User: What surface of the target, a bacterial B12-binding domain-containing protein, does this minibinder cover? Here are the starting sequences.

Target: MDERRKQLMFQDILYNFSFLTTAVNLQDENIFSNYALWLFELLCNLMKDIDRDRIKDQMVDHYRILSSCADELYKDEQVDLAKSYLQRAIVVTEDAVDNIEVSEQFLQGRHVPIRKAYLSALLRSDTAQATKIIRDAEAAGIPIEEIYEDIIRMTMLEVGELWHQNKITVDKEHYCTSTTQMILSLFYPVIFSQPSKEKKIVTCCVGSELHEMGGRMVSDLFEYHGWESIFLGSAVPTNALVHAIGEHKPDLVALSVTMPQYLGLCHEAVLAIRKTYPEILIAVGGRAFSTSNRIYERWPVDIHTDLATELITWADKVVK

Binder: MKIIKKLLYLAEKIAEADDEEKKEKLKKEYFKVVKKVIKKLKELFDKDPSLSLEEAIFILMEE

Co-folded model of the target and the binder:
């Protein structure tokens, strides 16, 4: 087994534990079963020279190993739940050998030709053309909200999917992300010149996420709609977030979670905010929530959405 | 420490084993090391919940 495959096996062990612990602590089976499917797809895409049944057998072996030692890893009251989630992951992985699906979401909705051209320019590392495509979209009268949500957001979701399918390398994914962040900054003069609504939002990405662009885009679009928008970035400890809310006194706090392993941190943040500021409005969003069984319905939050425009529309109505 | 190197070594020996009794002995040692890695990982995330897995791997490789 070569060095790269040894590193992947080690990473699988850490991911298995981290996602299982998150799922068990939140009592949400979907968090772990969707992780198991995602991991199987990733490994099959990375190791196309290895039969899918062999990859499945290795993953199932690790789930059985974890199950056999769950009583040494978890509290007595959590052991049966952990074993149940591991058994479900085995079933999901076994079923997935012949049933891997590919999303067609990138090819649907508004502005498909433009985001296809934008993605193509990014994949060729053609920064000048990528920039021109976005500037031309603005010049053609496409609203900034649609450029952000239907062109930029959808392209970056597809970049993540291409990386997951092993169709692009990590350096290409980083290039796409960095170039898109630069292009988004071209809108800042327009974004920050809007009349004030005298409303304030604090936005934070939960956990140590490299992909804070989603939270930044929410913050930018709120500013464009007249809210004073304060973006804290990522890796903000819960106590610092609570302090920032006390300092800024926002009307709304928005928490973004991309990686499901940080859903537990998000839950802790929501509880801490609600304990300290019982009346503050809390919104949650990000791709991590789609892996859960709508876990936000059990949380003391005011709204869940993945679309900044939906959040803004709601926020404008509820904040007076 | 050398815990990650030991884990990787045992994984290689398990894959190479041609004797079922030897393979099961190696798996038991592998289990012990996996539990130690998981406990250390839990300690790291308890101390800094925003820590990335890549950062945690780097910390464990240094120890």
């Amino acid at each position: 087994m070569d060095e790269r495959r040894k590193q992947l096996m080690f990473q699988d062990i850490l991911y298995n534990f981290s996602f299982l612990t998150t799922a068990v602590n939140l009592q949400d089976e979907n968090i772990f079963s969707n992780y198991a499917l995602w991991l199987f797809e990733l490994l099959c895409n990375l190791m196309k020279d290895i039969d899918r049944d062999r990859i499945k057998d290795q993953m199932v072996d690790h789930y059985r190993i974890l199950s056999s030692c769950a009583d040494e890893l978890y509290k007595d009251e959590q052991v049966d739940l952990a074993k149940s989630y591991l058994q479900r992951a085995i079933v999901v992985t076994e079923d997935a050998v012949d049933n891997i699906e590919v999303s067609e979401q990138f090819l649907q909705g508004r502005h498909v030709p433009i985001r296809k051209a934008y993605l193509s320019a990014l994949l060729r590392s053609d920064t000048a053309q990528a920039t021109k495509i976005i500037r031309d979209a603005e010049a053609a009268g496409i609203p900034i909200e649609e450029i952000y949500e239907d062109i930029i957001r959808m392209t970056m979701l597809e970049v993540g999917e291409l990386w997951h399918q092993n169709k692009i390398t990590v350096d290409k994914e980083h290039y796409c992300t960095s170039t898109t962040q630069m292009i988004l900054s071209l809108f800042y003069p327009v974004i920050f010149s809007q009349p004030s609504k005298e409303k304030k939002i604090v936005t934070c990405c939960v956990g140590s996420e490299l992909h804070e662009m989603g939270g930044r885009m929410v913050s930018d679009l709120f500013e464009y709609h007249g809210w004073e928008s304060i973006f804290l970035g990522s890796a903000v400890p819960t106590n610092a977030l609570v302090h920032a809310i006390g300092e800024h006194k926002p009307d709304l706090v928005a928490l973004s979670v991309t990686m499901p392993q940080y859903l537990g941190l998000c839950h802790e943040a929501v509880l801490a905010i609600r304990k300290t500021y019982p009346e503050i409005l809390i919104a949650v969003g990000g791709r991590a929530f789609s892996t859960s069984n709508r876990i936000y319905e059990r949380w003391p939050v005011d709204i869940h959405t993945d679309l900044a425009t939906e959040l803004i529309t709601w926020a404008d109505k509820v904040v007076k | 420490m050398k815990i990650i190197k030991k884990l990787l070594y045992l994984a290689e020996k398990i894959a190479e084993a041609d004797d079922e009794e030897k393979k099961e002995k190696l798996k038991k040692e592998y289990f012990k090391v996996v539990k130690k890695v998981i406990k250390k990982l839990k300690e790291l995330f308890d101390k800094d919940p925003s820590l990335s897995l890549e950062e945690a791997i780097f910390i464990l490789m240094e120890e």

Advisor: The site is a helical surface where aromatic and aliphatic side chains lie among polar and charged ones. All structures and binding effects discussed here are inferred by computation, not observed.

User: What does Tyr30Trp do, in the binder's second helix?

Advisor: It is predicted to be harmless, with no real gain. The starting design has no reliable placement on the target, so there are no old contacts to compare. The larger ring rests against the target's Ile13 and His62, but the swap is not kept.

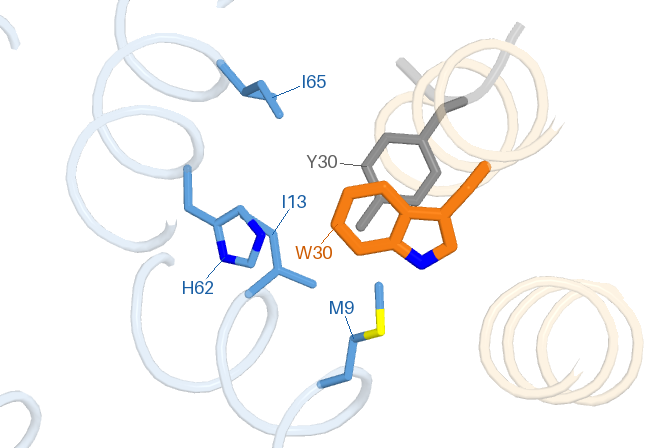
Tyr30Trp near the target's Ile13, His62 and Ile65, with the old side chain gray, the new one orange and target residues blue. Dashes in these pictures mark polar contacts in a single prediction; a bond that most other predictions lack is treated as absent in the text.

User: What about Lys35Asn and Lys42Met in that helix, with Leu51Ile in the following loop?

Advisor: This variant is predicted to destabilize the complex relative to the start. It removes positive charge from the second helix, but neither design settles into a dependable position, so contacts cannot explain the loss.

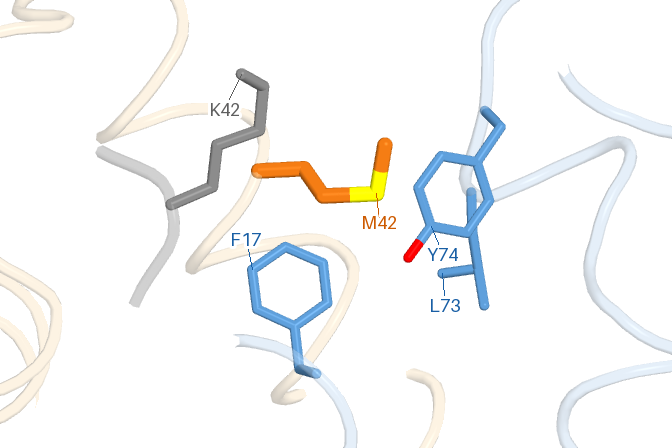
Lys42Met near the target's Phe17, Leu73 and Tyr74.

User: And Ala11His in the first helix, with Val37Leu and Lys42Glu in the second?

Advisor: The combination is predicted to be harmful. It enlarges two side chains and reverses a charge, but the binder's placement stays uncertain, and no single swap can be blamed.

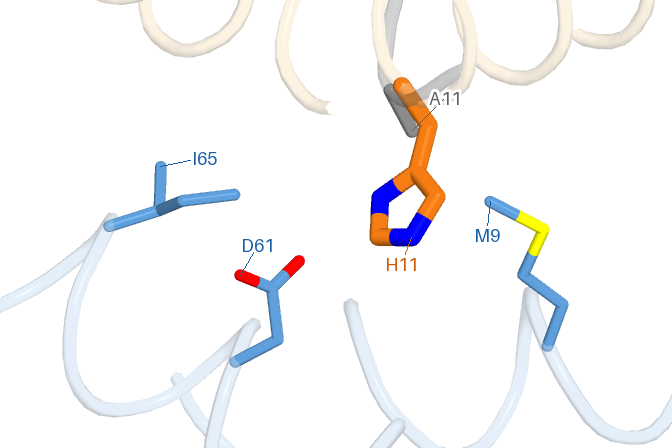
Ala11His near the target's Met9, Asp61 and Ile65, with the two binders superimposed.

User: Suppose Tyr30Trp comes with Glu12Asp in the first helix and Ser50Glu in the loop?

Advisor: Predicted stability is about the same as at the start. Asp12 forms a salt bridge with the target's Lys6, Trp30 lies against Ile13, His62 and Ile65, and Glu50 hydrogen-bonds to Thr238 while touching Leu265. These plausible contacts bring no overall advantage, and the starting design stays.

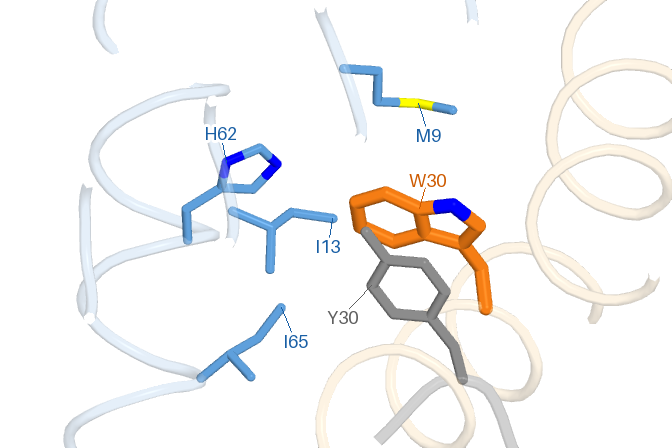
Tyr30Trp among the target's Met9, Ile13, His62 and Ile65.

User: What happens with Pro49Ala in the loop?

Advisor: It is predicted to be harmless. Alanine frees the backbone from proline's ring but makes no consistent contact with the target, and the swap is left behind.

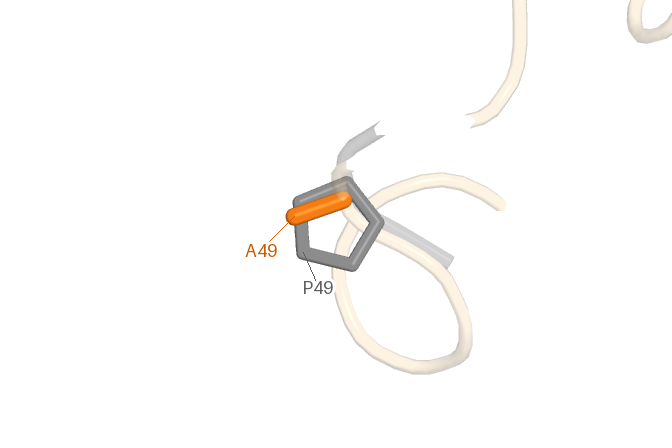
Pro49Ala with the binders superimposed and no target residue close enough to draw.

User: And Leu51Asp, in the same loop?

Advisor: The predicted effect is neutral here too. A negative charge replaces a hydrophobic side chain without finding a lasting partner on the target, so the start remains the best design so far.

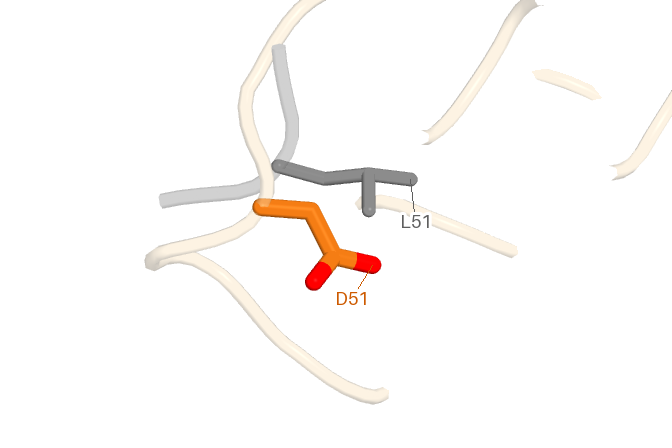
Leu51Asp with the binders superimposed and no target residue within drawing range.

User: How does Ile59Lys fare in the third helix?

Advisor: It is predicted neither to stabilize nor to destabilize the complex, and is not kept. Where the binder sits remains unclear, so the added charge reveals little.

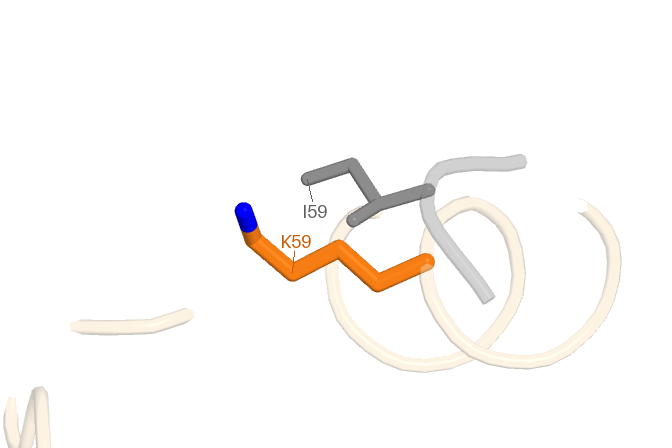
Ile59Lys, with no target residue near enough to show.

User: What about Ala11Leu and Glu12Trp in the first helix, plus Tyr30Phe?

Advisor: Together they are predicted to be harmful. All three make the binder more hydrophobic, yet it still has no well-defined placement, and there are no trustworthy contacts to explain the decline.

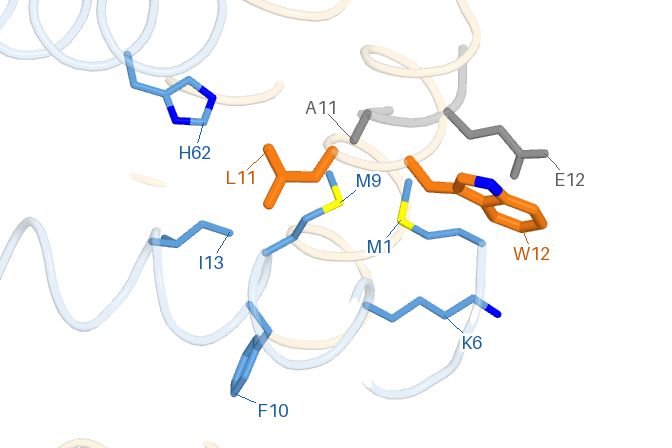
Ala11Leu and Glu12Trp near the target's Lys6, Met9, Phe10, Ile13 and His62.

User: What does Leu41Gln do in the second helix?

Advisor: It is predicted to stabilize the complex greatly, and becomes the best design so far. The binder now takes a defined position, with Gln41 lying against the target's Leu14 and Phe17 and hydrogen-bonding to the backbone of Leu14. Glutamine can pack with its methylenes while its amide makes a directional bond that leucine's side chain cannot. That may be what fixes the helix in place.

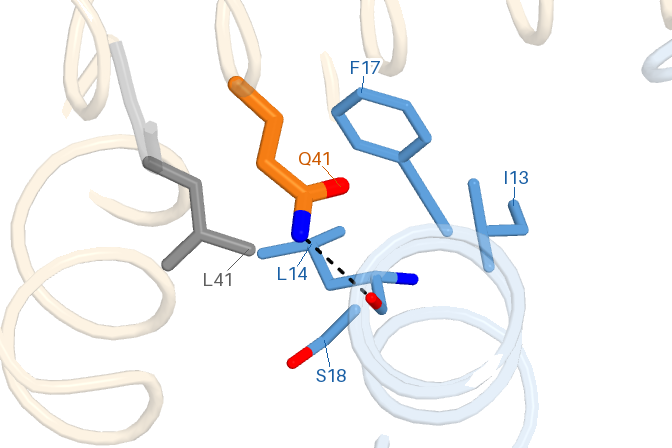
Leu41Gln beside the target's Ile13, Leu14, Phe17 and Ser18.

User: And Lys42Ile, next door?

Advisor: Compared with the Gln41 design, it is predicted to be very harmful and is dropped. Lys42 lies along the target's Phe17 and Leu73, whereas the shorter, branched isoleucine reaches only Phe17. Elsewhere, the binder's Lys35 trades packing on Ile65 for a salt bridge with Glu72, Ala11 leaves Met9 and Phe31 leaves Asp61. New contacts from its Tyr30 to Ile65 and Glu54 to Tyr15 do not compensate. Lysine's long, flexible chain seems to suit this spot.

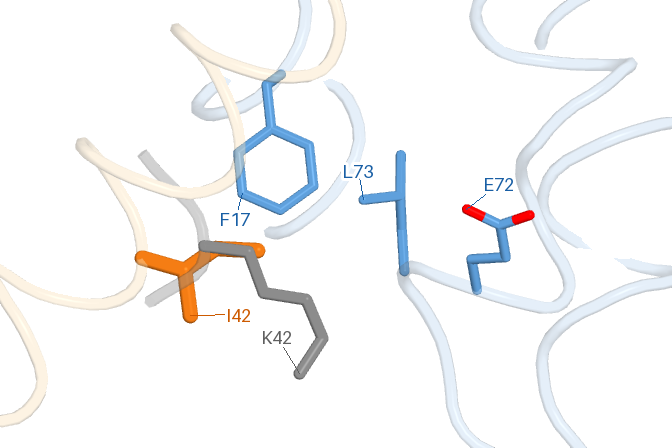
Lys42Ile near the target's Phe17, Glu72 and Leu73.

User: What about Lys35His and Ile38Gly in the second helix, with Ala56Phe in the third?

Advisor: This variant is predicted to destabilize the complex severely, and the binder loses its defined position. Before the swaps, Lys35 touches the target's Ile65, Ala56 grazes Leu14, and Ile38 nestles among Ile13, Phe17, Leu66 and Leu73. Glycine removes that hydrophobic side chain and tends to weaken helices, making it a likely culprit, though its effect is not isolated.

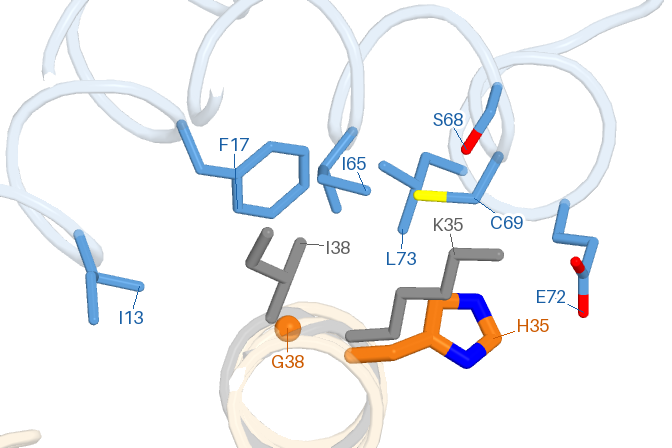
Ile38Gly and Lys35His superimposed on the earlier complex, near the target's Ile13, Phe17, Ile65, Glu72 and Leu73.

User: How about Ile4Trp, early in the first helix?

Advisor: It is predicted to be helpful, and joins Gln41 in the best design so far. Both side chains rest on the target's Phe10, while the binder's Val34 loses contact with His62. The broad indole may cover the aromatic ring better, although the contacts alone do not explain the gain.

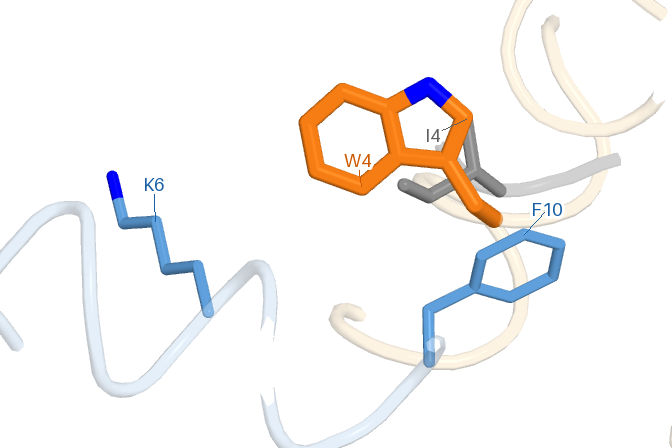
Ile4Trp beside the target's Lys6 and Phe10.

User: And Ala15Trp in the first helix, with Lys35Met and Lys42Trp?

Advisor: The set is predicted to be very harmful, leaving no reliable binding position. In the best design so far, Ala15 only brushes the target's Arg54, Lys35 lies on Ile65 and hydrogen-bonds to Ser68, and Lys42 spans Phe17 and Leu73. Methionine cannot supply lysine's hydrogen bond and the tryptophans may crowd the interface, but these effects cannot be separated.

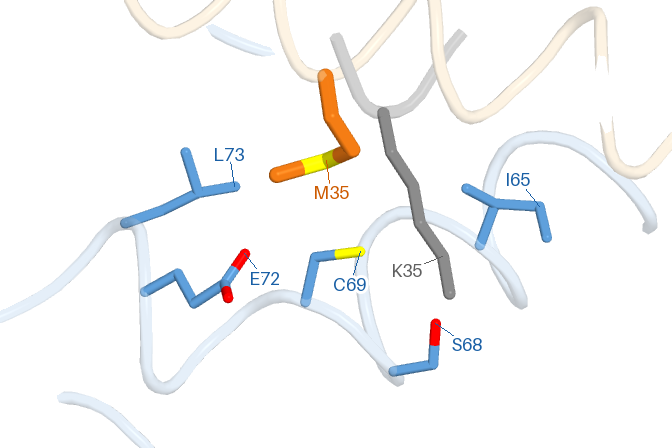
Lys35Met near the target's Ile65, Ser68, Cys69 and Glu72.

User: What about Phe31His and Lys39Phe in the second helix, with Leu53Ile in the third?

Advisor: Together they are predicted to stabilize the complex, and all three are carried forward. His31 retains phenylalanine's packing on the target's Asp61 and Ile65 and adds a hydrogen bond to Asp61. Phe39 gives up lysine's salt bridge with Glu72 but spreads over Cys69, Glu72 and Leu73. Ile53 touches Leu14, Tyr15 and Ser18, just as leucine does.

Elsewhere, the binder's Val37 reaches Leu14, while Lys35 loses its bond to Ser68 and Ile38 leaves Ile13. A polar ring beside an acid and a nonpolar ring over a largely hydrophobic patch both make sense, but the credit belongs to the set.

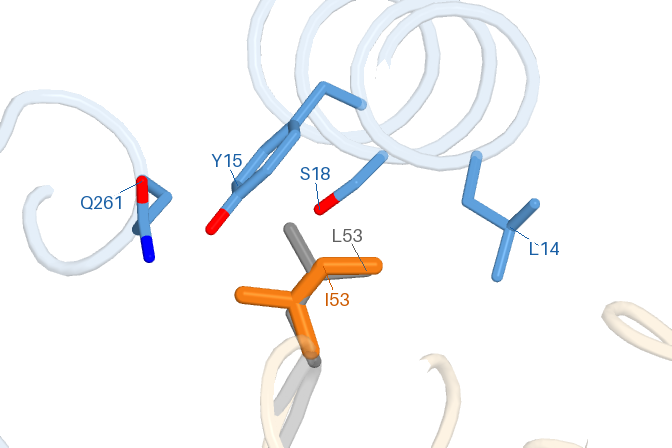
Leu53Ile near the target's Leu14, Tyr15, Ser18 and Gln261.

User: And Leu7Met in the first helix, with Glu54Gln and Ile57Val in the third?

Advisor: These are predicted to be harmless but no improvement, so they are not kept. Met7 extends leucine's contact with the target's Phe10 to Ile13, and Gln54 hydrogen-bonds to Tyr15, which glutamate only skims. The smaller Val57 keeps Gln11 and Leu14 but loses Tyr15. The binder's Gln41 also bonds to Ser18 and Ile53 reaches Phe19 and Gln261, while Val37 leaves Leu14. Gains and losses may cancel.

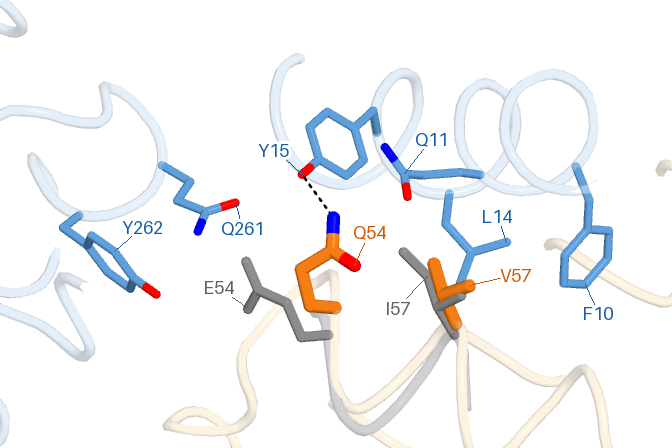
Ile57Val and Glu54Gln near the target's Gln11, Leu14, Tyr15 and Gln261.

User: What does Ala56Ile do in the third helix?

Advisor: It is predicted to leave stability essentially unchanged, and alanine stays. Ala56 hardly reaches the target's Leu14, and isoleucine makes no persistent target contact, so the extra bulk seems to add little. The binder's Ile38 regains Ile13, while Trp4 loses Gln7.

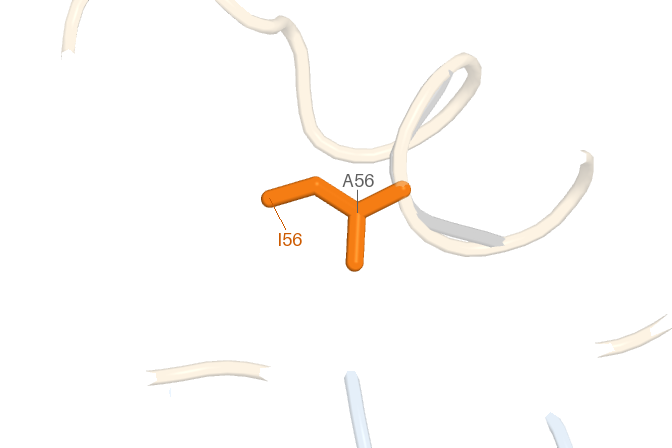
Ala56Ile, with no target residue close enough to draw.

User: Which design is best overall?

Advisor: The one carrying Ile4Trp, Phe31His, Lys39Phe, Leu41Gln and Leu53Ile. It is predicted to form a far more stable complex than the start, with a confidently modelled interface.

Its sequence is: MKIWKKLLYLAEKIAEADDEEKKEKLKKEYHKVVKKVIFKQKELFDKDPSLSIEEAIFILMEE

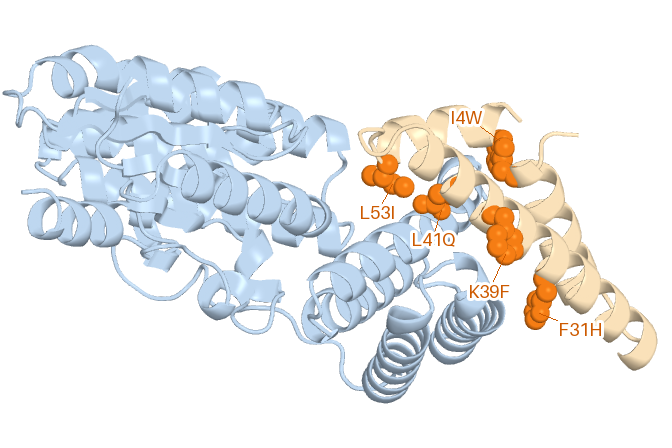
The whole final complex, with the target pale blue, the binder pale orange and side chains that differ from the start as orange spheres.

User: So what does this target want from a binder?

Advisor: The predictions favor hydrophobic coverage with well-placed hydrogen bonds. The clearest single gain is glutamine at binder position 41, bonding to the backbone of the target's Leu14. A large aromatic at position 4 suits the target's Phe10, which the binder's Leu7, Val37, Leu60 and Met61 also cover. Aliphatic side chains at 53 and 57 lie over the target's Leu14 and Tyr15.

Along the second helix, the modelled interface uses Ile38, Phe39 and the long chain of Lys42 to cover the target's patch of Phe17, Leu66, Cys69 and Leu73. The binder's Val34 and Lys35 rest on Ile65. Polar rings serve the polar edge, with the binder's Tyr30 bonding to Gln58 and His62, and its His31 to Asp61.

The predictions argue against isoleucine at 42 and, less directly, against replacing Lys35 or stripping the side chain from Ile38, since those swaps appear only in combinations. They show no benefit from the loop swaps, and none from hydrophobic bulk that finds no matching surface on the target.